The target was a bacterial aminomethyltransferase C-terminal domain-containing protein.

Target sequence: MLRKIRDEGPSRKLAAFSMIGRGIPRHGYVISDGQNAIGEVSSGGPSPTLDMNIGMGYVPIEYSTLGSTIFIEIRGRPVEAKVTTLPFYTRRRNA

Starting design, a 74-residue minibinder: QHLSKADLTLLAKMAAREAARQGEDDFTGSLEDGRATLTLDKDILTINFKDDDSLTFRMRPMGDGNYSFEEINQ

Every structure and every effect on binding described here was predicted by computation rather than measured.

The first trial made the change D7F in the binder's first helix, where Asp7 hydrogen-bonded to Ser47 and Thr49 in a target loop. Given D7F, the variant was expected to fall short of the starting design in binding the target. It could not be placed on the target with confidence. A phenyl ring offers no substitute for a carboxylate's hydrogen bonds, so the change probably removed an anchor. The starting sequence remained the working design.

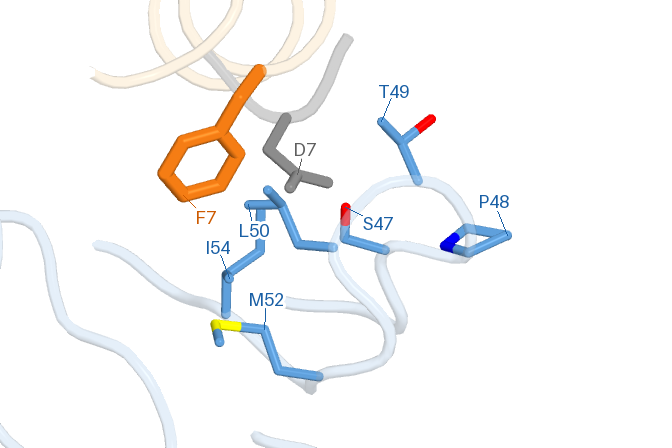
D7F is shown near target Ser47, Pro48 and Thr49, with the old side chain gray, the new one orange and the target's residues blue. These views use one predicted model apiece and draw its polar contacts as dashes; the discussion ignores those that don't recur across predictions.

Next came F27M in the binder's first strand, where Phe27 only grazed target Tyr89 and Thr90. The likely effect was that binding became neither stronger nor weaker, and the change was set aside. Met27 rested against target Thr90, but binder Glu32 lost its backbone hydrogen bond to target Thr84, and binder Asp33 left target Leu66. The gain and the losses may have cancelled.

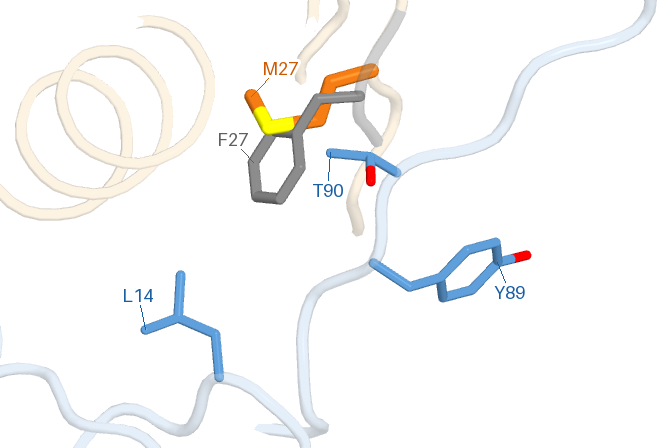
F27M is shown with target Leu14, Tyr89 and Thr90.

E24H altered a binder loop in which Glu24 lay against target Thr90. Binding was expected to stay about level with the working design, which was retained. His24 hydrogen-bonded to target Arg91 and leaned on it, and the pose shifted: the backbone of binder Thr28 paired with target Thr90 instead of Tyr89, and binder Leu31 reached target Pro87. With the contacts of binder Glu32 and Asp33 gone, this looked like an exchange between comparable arrangements.

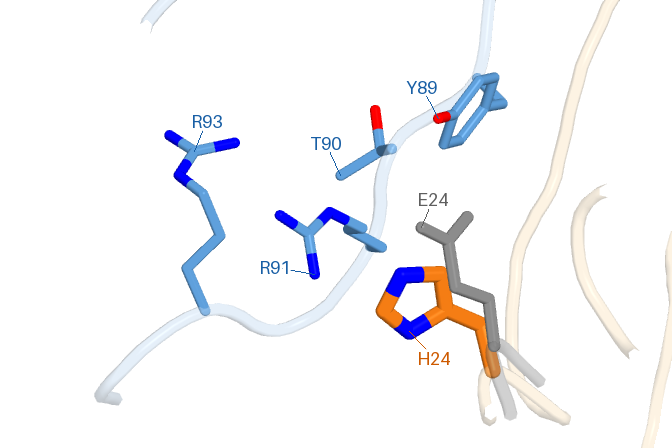
E24H is shown with target Tyr89, Thr90, Arg91 and Arg93.

The fourth trial combined E24W and T28Y. Binder Glu24 touched target Thr90, while binder Thr28 paired through its backbone with target Tyr89. The double mutant was predicted to bind less avidly than the working design, and no reliable pose emerged. Two large aromatic groups might have hindered the approach of the strands, but neither change could be blamed individually.

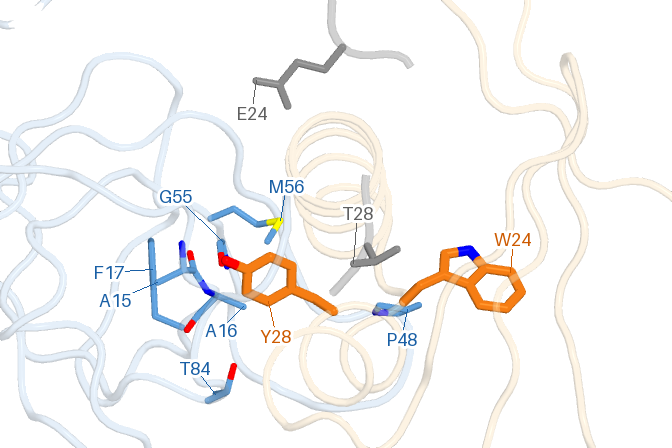
E24W and T28Y are laid onto the earlier design's pose, with target Ala16, Phe17, Met56 and Thr84 among the residues drawn.

A15L enlarged a side chain on the binder's first helix, where Ala15 touched target Met56. The variant was modelled as a better binder than the working design and took its place. Leu15 still met Met56, and in a shifted pose binder Leu11 joined it there, while binder Arg17 and Glu18 gained hydrogen bonds to target Ser43 and Ser42, respectively. Binder Thr28 and Glu32 gave up their backbone pairings, and binder Leu31 left target Thr85. The larger hydrophobic group probably seated the helix well enough to outweigh those losses.

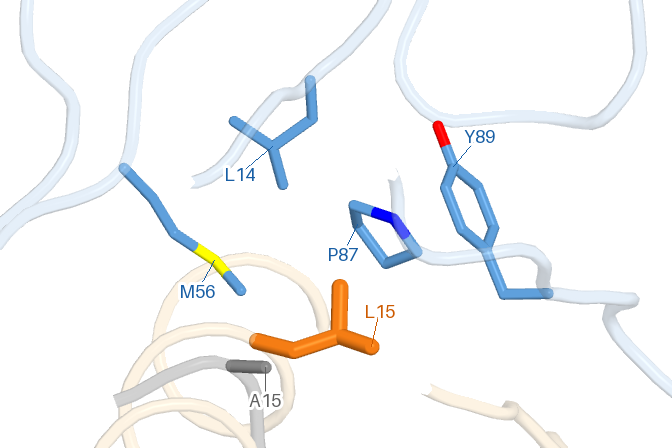
A15L is shown with target Leu14, Met56, Pro87 and Tyr89.

On that background, A6D replaced binder Ala6, which sat against target Pro48 near the start of the helix. With A6D in place, the binder was predicted to underperform the working design. Asp6 kept the proline contact, but binder Glu18 lost its hydrogen bond to target Ser42. A carboxylate beside a nonpolar ring may pay for shedding water without finding a polar partner in return.

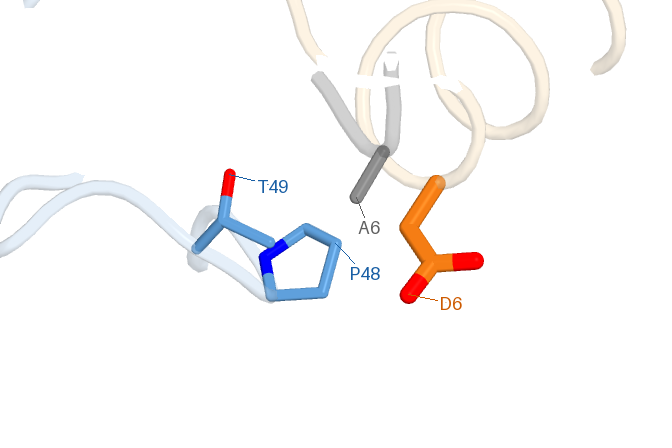
A6D is shown with target Pro48 and Thr49.

E18D shortened the binder's helical Glu18, which hydrogen-bonded to target Ser42 and Tyr58 and lay against the tyrosine. Given this change, the variant was expected to bind less well than the working design. Asp18 bonded to target Ser42 and Ser43 but no longer engaged Tyr58. Binder Met14 also left target Gly55, and binder Arg21 lost its bond to the target's Ser42 backbone. In this setting, an acid shorter by one methylene apparently could not bridge the same partners.

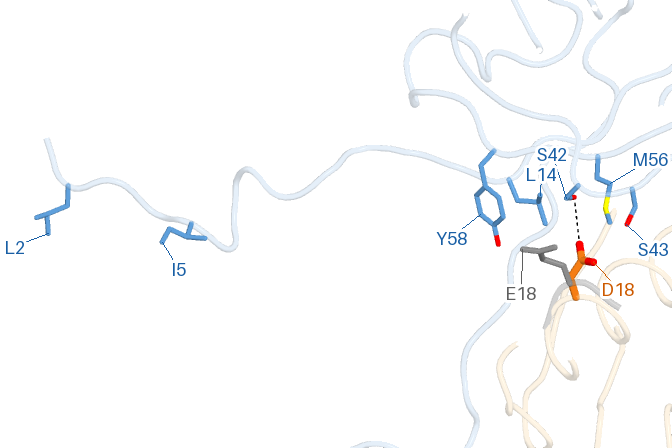
E18D is shown with target Ser42, Ser43, Met56 and Tyr58.

The eighth trial applied F27M to the design carrying Leu15, in which binder Phe27 rested on target Tyr89. The predicted effect was stronger binding, and Met27 joined Leu15 in the working design. Met27 held the Tyr89 contact, while binder Ala19 came against the same ring and binder Leu15 reached target Pro87. Flexible methionine may have let the helix and strand close around this part of the target. A change that was neutral earlier thus seemed to depend on the pose brought by A15L.

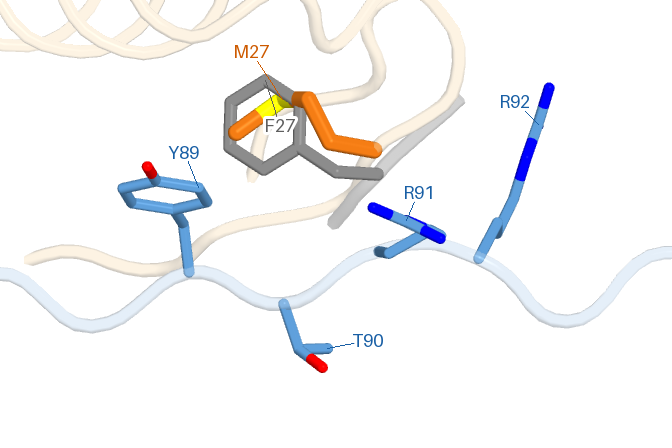
F27M is shown with target Tyr89, Thr90, Arg91 and Arg92.

E18D was then made alongside Leu15 and Met27, with binder Glu18 still bridging target Ser42 and Tyr58 beforehand. Binding was expected to decrease sharply relative to the working design. Asp18 made neither hydrogen bond and merely brushed target Ser43 and Met56. Further away, binder Ser4 and Asp7 lost their bonds to target Thr49, and binder Ala6 left target Pro48. Losing the hold at one end of the helix seemed to disturb the other.

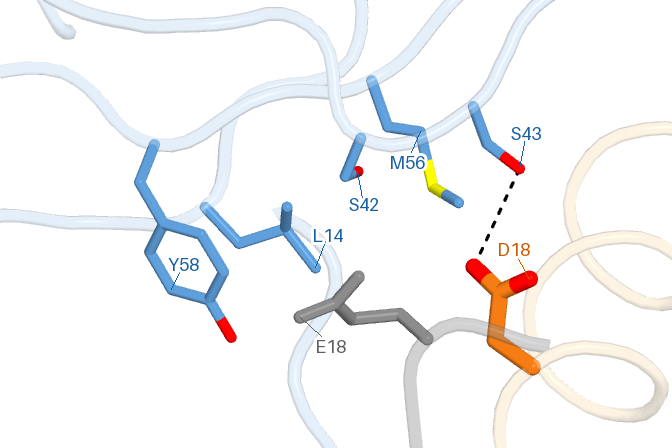
E18D is shown with target Leu14, Ser42, Ser43, Met56 and Tyr58.

M14L changed the middle of the binder's helix, where Met14 spread across target Ser43, Gly44, Ile54, Gly55 and Met56. The mutant was predicted to bind far less avidly than the working design. The new leucine reached only Gly44 and Met56 of that patch, and binder Arg17 and Glu18 lost their bonds to target Ser43 and Ser42. Glycines leave a sheet's backbone exposed, and slender methionine probably lay along that surface in a way branched leucine could not.

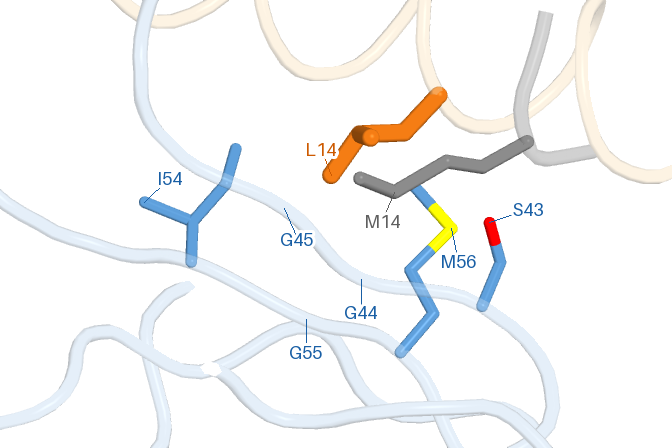
M14L is shown with target Ser43, Gly44, Ile54, Gly55 and Met56.

Another trial paired L15F with G29E. Binder Leu15 nestled among target Met56, Pro87 and Tyr89, and Gly29 in the binder's first strand lightly touched target Phe88 and Tyr89. The variant was computed to be a much worse binder than the working design, and its placement was uncertain. Phenylalanine might have overfilled the leucine's site, or glutamate might have crowded the neighbouring target strand; the trial did not separate these possibilities.

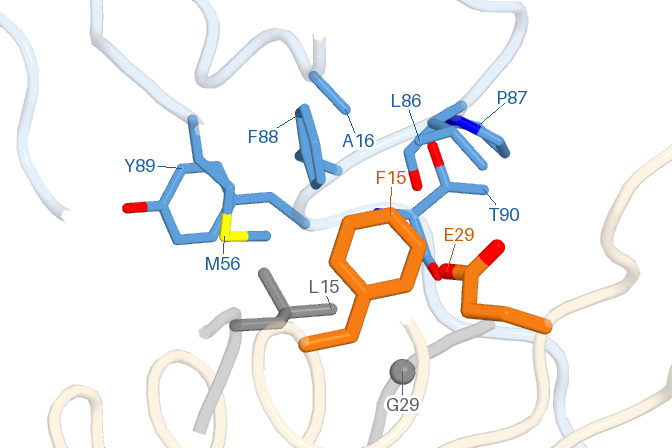
L15F and G29E are shown with target Met56, Pro87, Phe88 and Tyr89.

The twelfth trial paired E18D with E24I. Binder Glu18 bonded to target Ser42 and Tyr58, and the binder's loop residue Glu24 by now formed a salt bridge with target Arg91. With both changes in place, the binder was predicted to outbind the working design by a wide margin, and both were carried forward. Asp18 hydrogen-bonded to target Ser42, Tyr58 and Tyr89 and lay against both tyrosines, while Ile24 rested on Arg91. Binder Gln22 gained a bond to target Tyr89, and binder Ser30 and Asp7 met target Phe88 and Leu50, respectively, although binder Leu15 left target Met56.

E18D alone had fared badly on this very background, so its effect depended on its partner. Isoleucine, perhaps lying along the aliphatic part of the arginine, may have settled the binder where the shorter acid fitted. E24I was never tried alone, so its independent worth remained unknown.

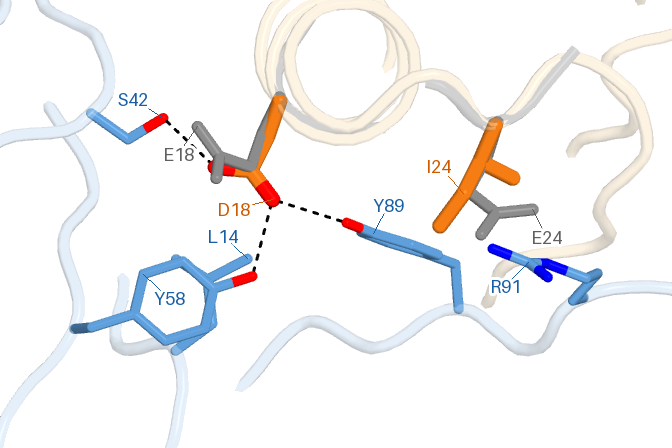
E18D and E24I are shown with target Ser42, Tyr58, Tyr89 and Arg91.

R21H followed, late in the binder's helix. Arg21 lay against target His27 and hydrogen-bonded to it, to target Ser43 and to the backbone of target Ser42. Given R21H, the variant was expected to fall far short of the working design. His21 made no lasting contact, and binder Asp18 lost its bond to Ser42; a new salt bridge from binder Asp41 to target Arg92 did not compensate. Histidine presumably lacked arginine's reach and its array of hydrogen-bond donors.

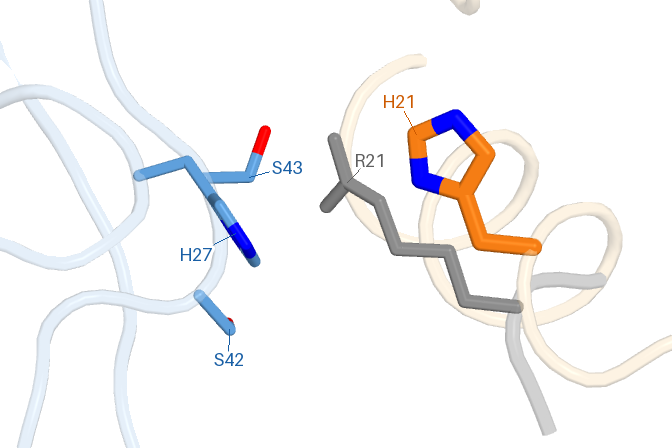
R21H is shown with target His27, Ser42 and Ser43.

D7A and L55V were tried together. Binder Asp7 bonded to target Ser47 and Thr49 and touched Pro48 and Leu50 in the same loop, whereas Leu55, in the binder's fourth strand, had no persistent target contact. The predicted effect was much weaker binding, and no dependable pose was found. Loss of the aspartate anchor would agree with D7F, but L55V could also have disturbed the binder's own fold.

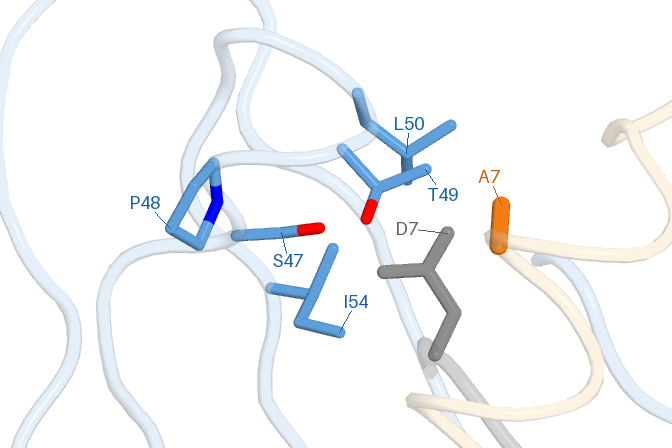
D7A is shown with target Ser47, Pro48, Thr49 and Leu50.

M27W put an indole in the binder's first strand, where Met27 lay against target Tyr89. Binding was expected to drop steeply relative to the working design. Trp27 still touched Tyr89, but binder Asp18 no longer packed against that ring, and binder Arg17 and Arg21 lost their bonds to target Ser43 and His27, respectively. As with phenylalanine once Leu15 was present, a rigid aromatic group here seemed to keep the helix from its best seating.

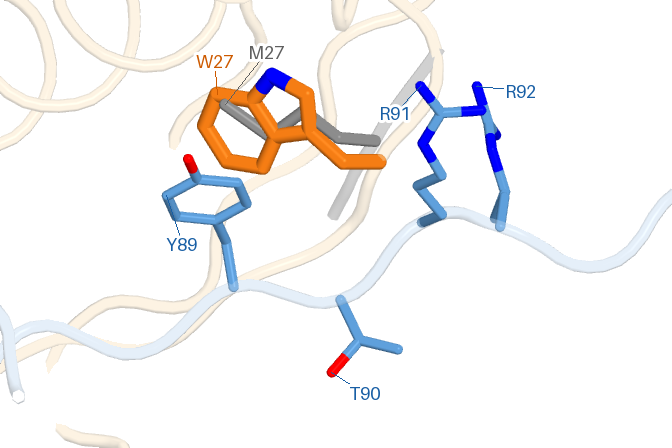
M27W is shown with target Tyr89, Thr90, Arg91 and Arg92.

R21M replaced the binder arginine that linked target His27, Ser42 and Ser43. The mutant was predicted to bind much less avidly than the working design. Met21 only skimmed His27, and binder Asp18 lost its packing against target Tyr89. Taken with R21H, this suggested that the position needed both length and hydrogen-bond donors, since a flexible nonpolar chain also failed to replace arginine.

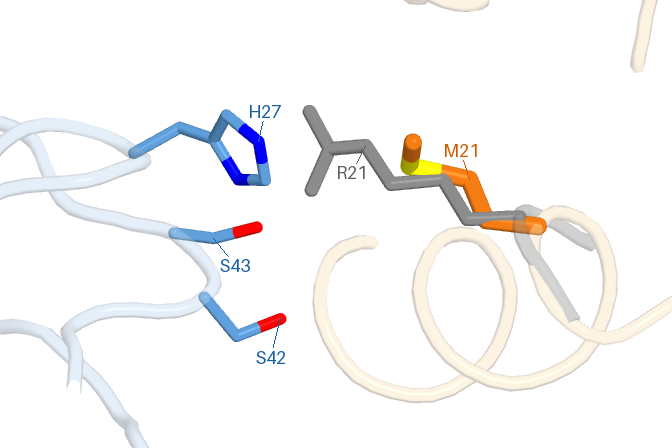
R21M is shown with target His27, Ser42 and Ser43.

A19V added bulk to the binder's helix where Ala19 met target Tyr89. The variant was modelled as a far worse binder than the working design. Val19 kept the tyrosine contact, but binder Met14 came away from target Gly55 and Met56, and binder Leu15 traded target Pro87 for Met56. The branched side chain probably wedged the helix out of position, and valine's lower helix propensity may have added to the cost.

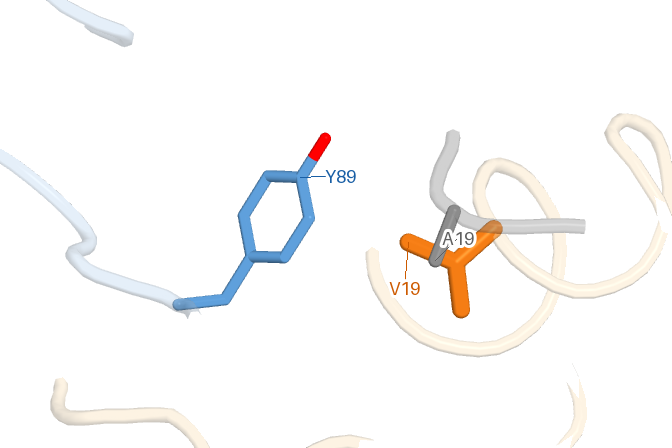
A19V is shown with target Tyr89.

The best design overall came from the twelfth trial. It carried A15L, E18D, E24I and F27M, had a confidently modelled interface, and was predicted to bind far better than the starting design.

Final sequence: QHLSKADLTLLAKMLARDAARQGIDDMTGSLEDGRATLTLDKDILTINFKDDDSLTFRMRPMGDGNYSFEEINQ

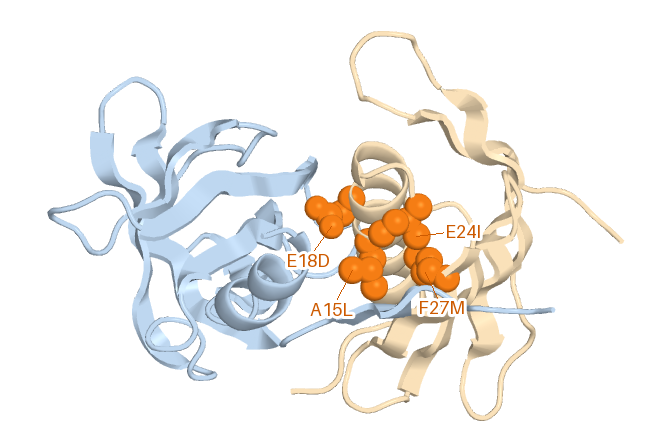
The whole final complex is shown with the target pale blue, the binder pale orange and the side chains that differ from the start as orange spheres.

Against this target, the predictions favored a binder helix with a hydrophobic middle and polar anchors at both ends. At one end, binder Asp7 held target Ser47 and Thr49, with a small nonpolar Ala6 beside target Pro48. In the middle, binder Leu10 and Leu11 covered target Ile54, unbranched Met14 lay over target Gly44 and Gly55, and Leu15 met target Pro87 and Tyr89. At the other end, binder Arg17, Asp18 and Arg21 together bonded to target His27, Ser42, Ser43, Tyr58 and Tyr89. Aspartate was favored at binder position 18 only in company with Ile24; otherwise glutamate did better.

Target Tyr89 was best enclosed by a small Ala19 and a flexible Met27 from the binder, whose Asp26, Thr28 and Ser30 paired through their backbones with target Arg92, Thr90 and Phe88. The predictions disfavored an acid at binder position 6, branching at 14 or 19, aromatic bulk at 27 once Leu15 was present, and replacements that removed the hydrogen bonds of Asp7 or Arg21. They also disfavored the pairs E24W with T28Y and L15F with G29E, both of which added bulk near the target strand carrying Tyr89.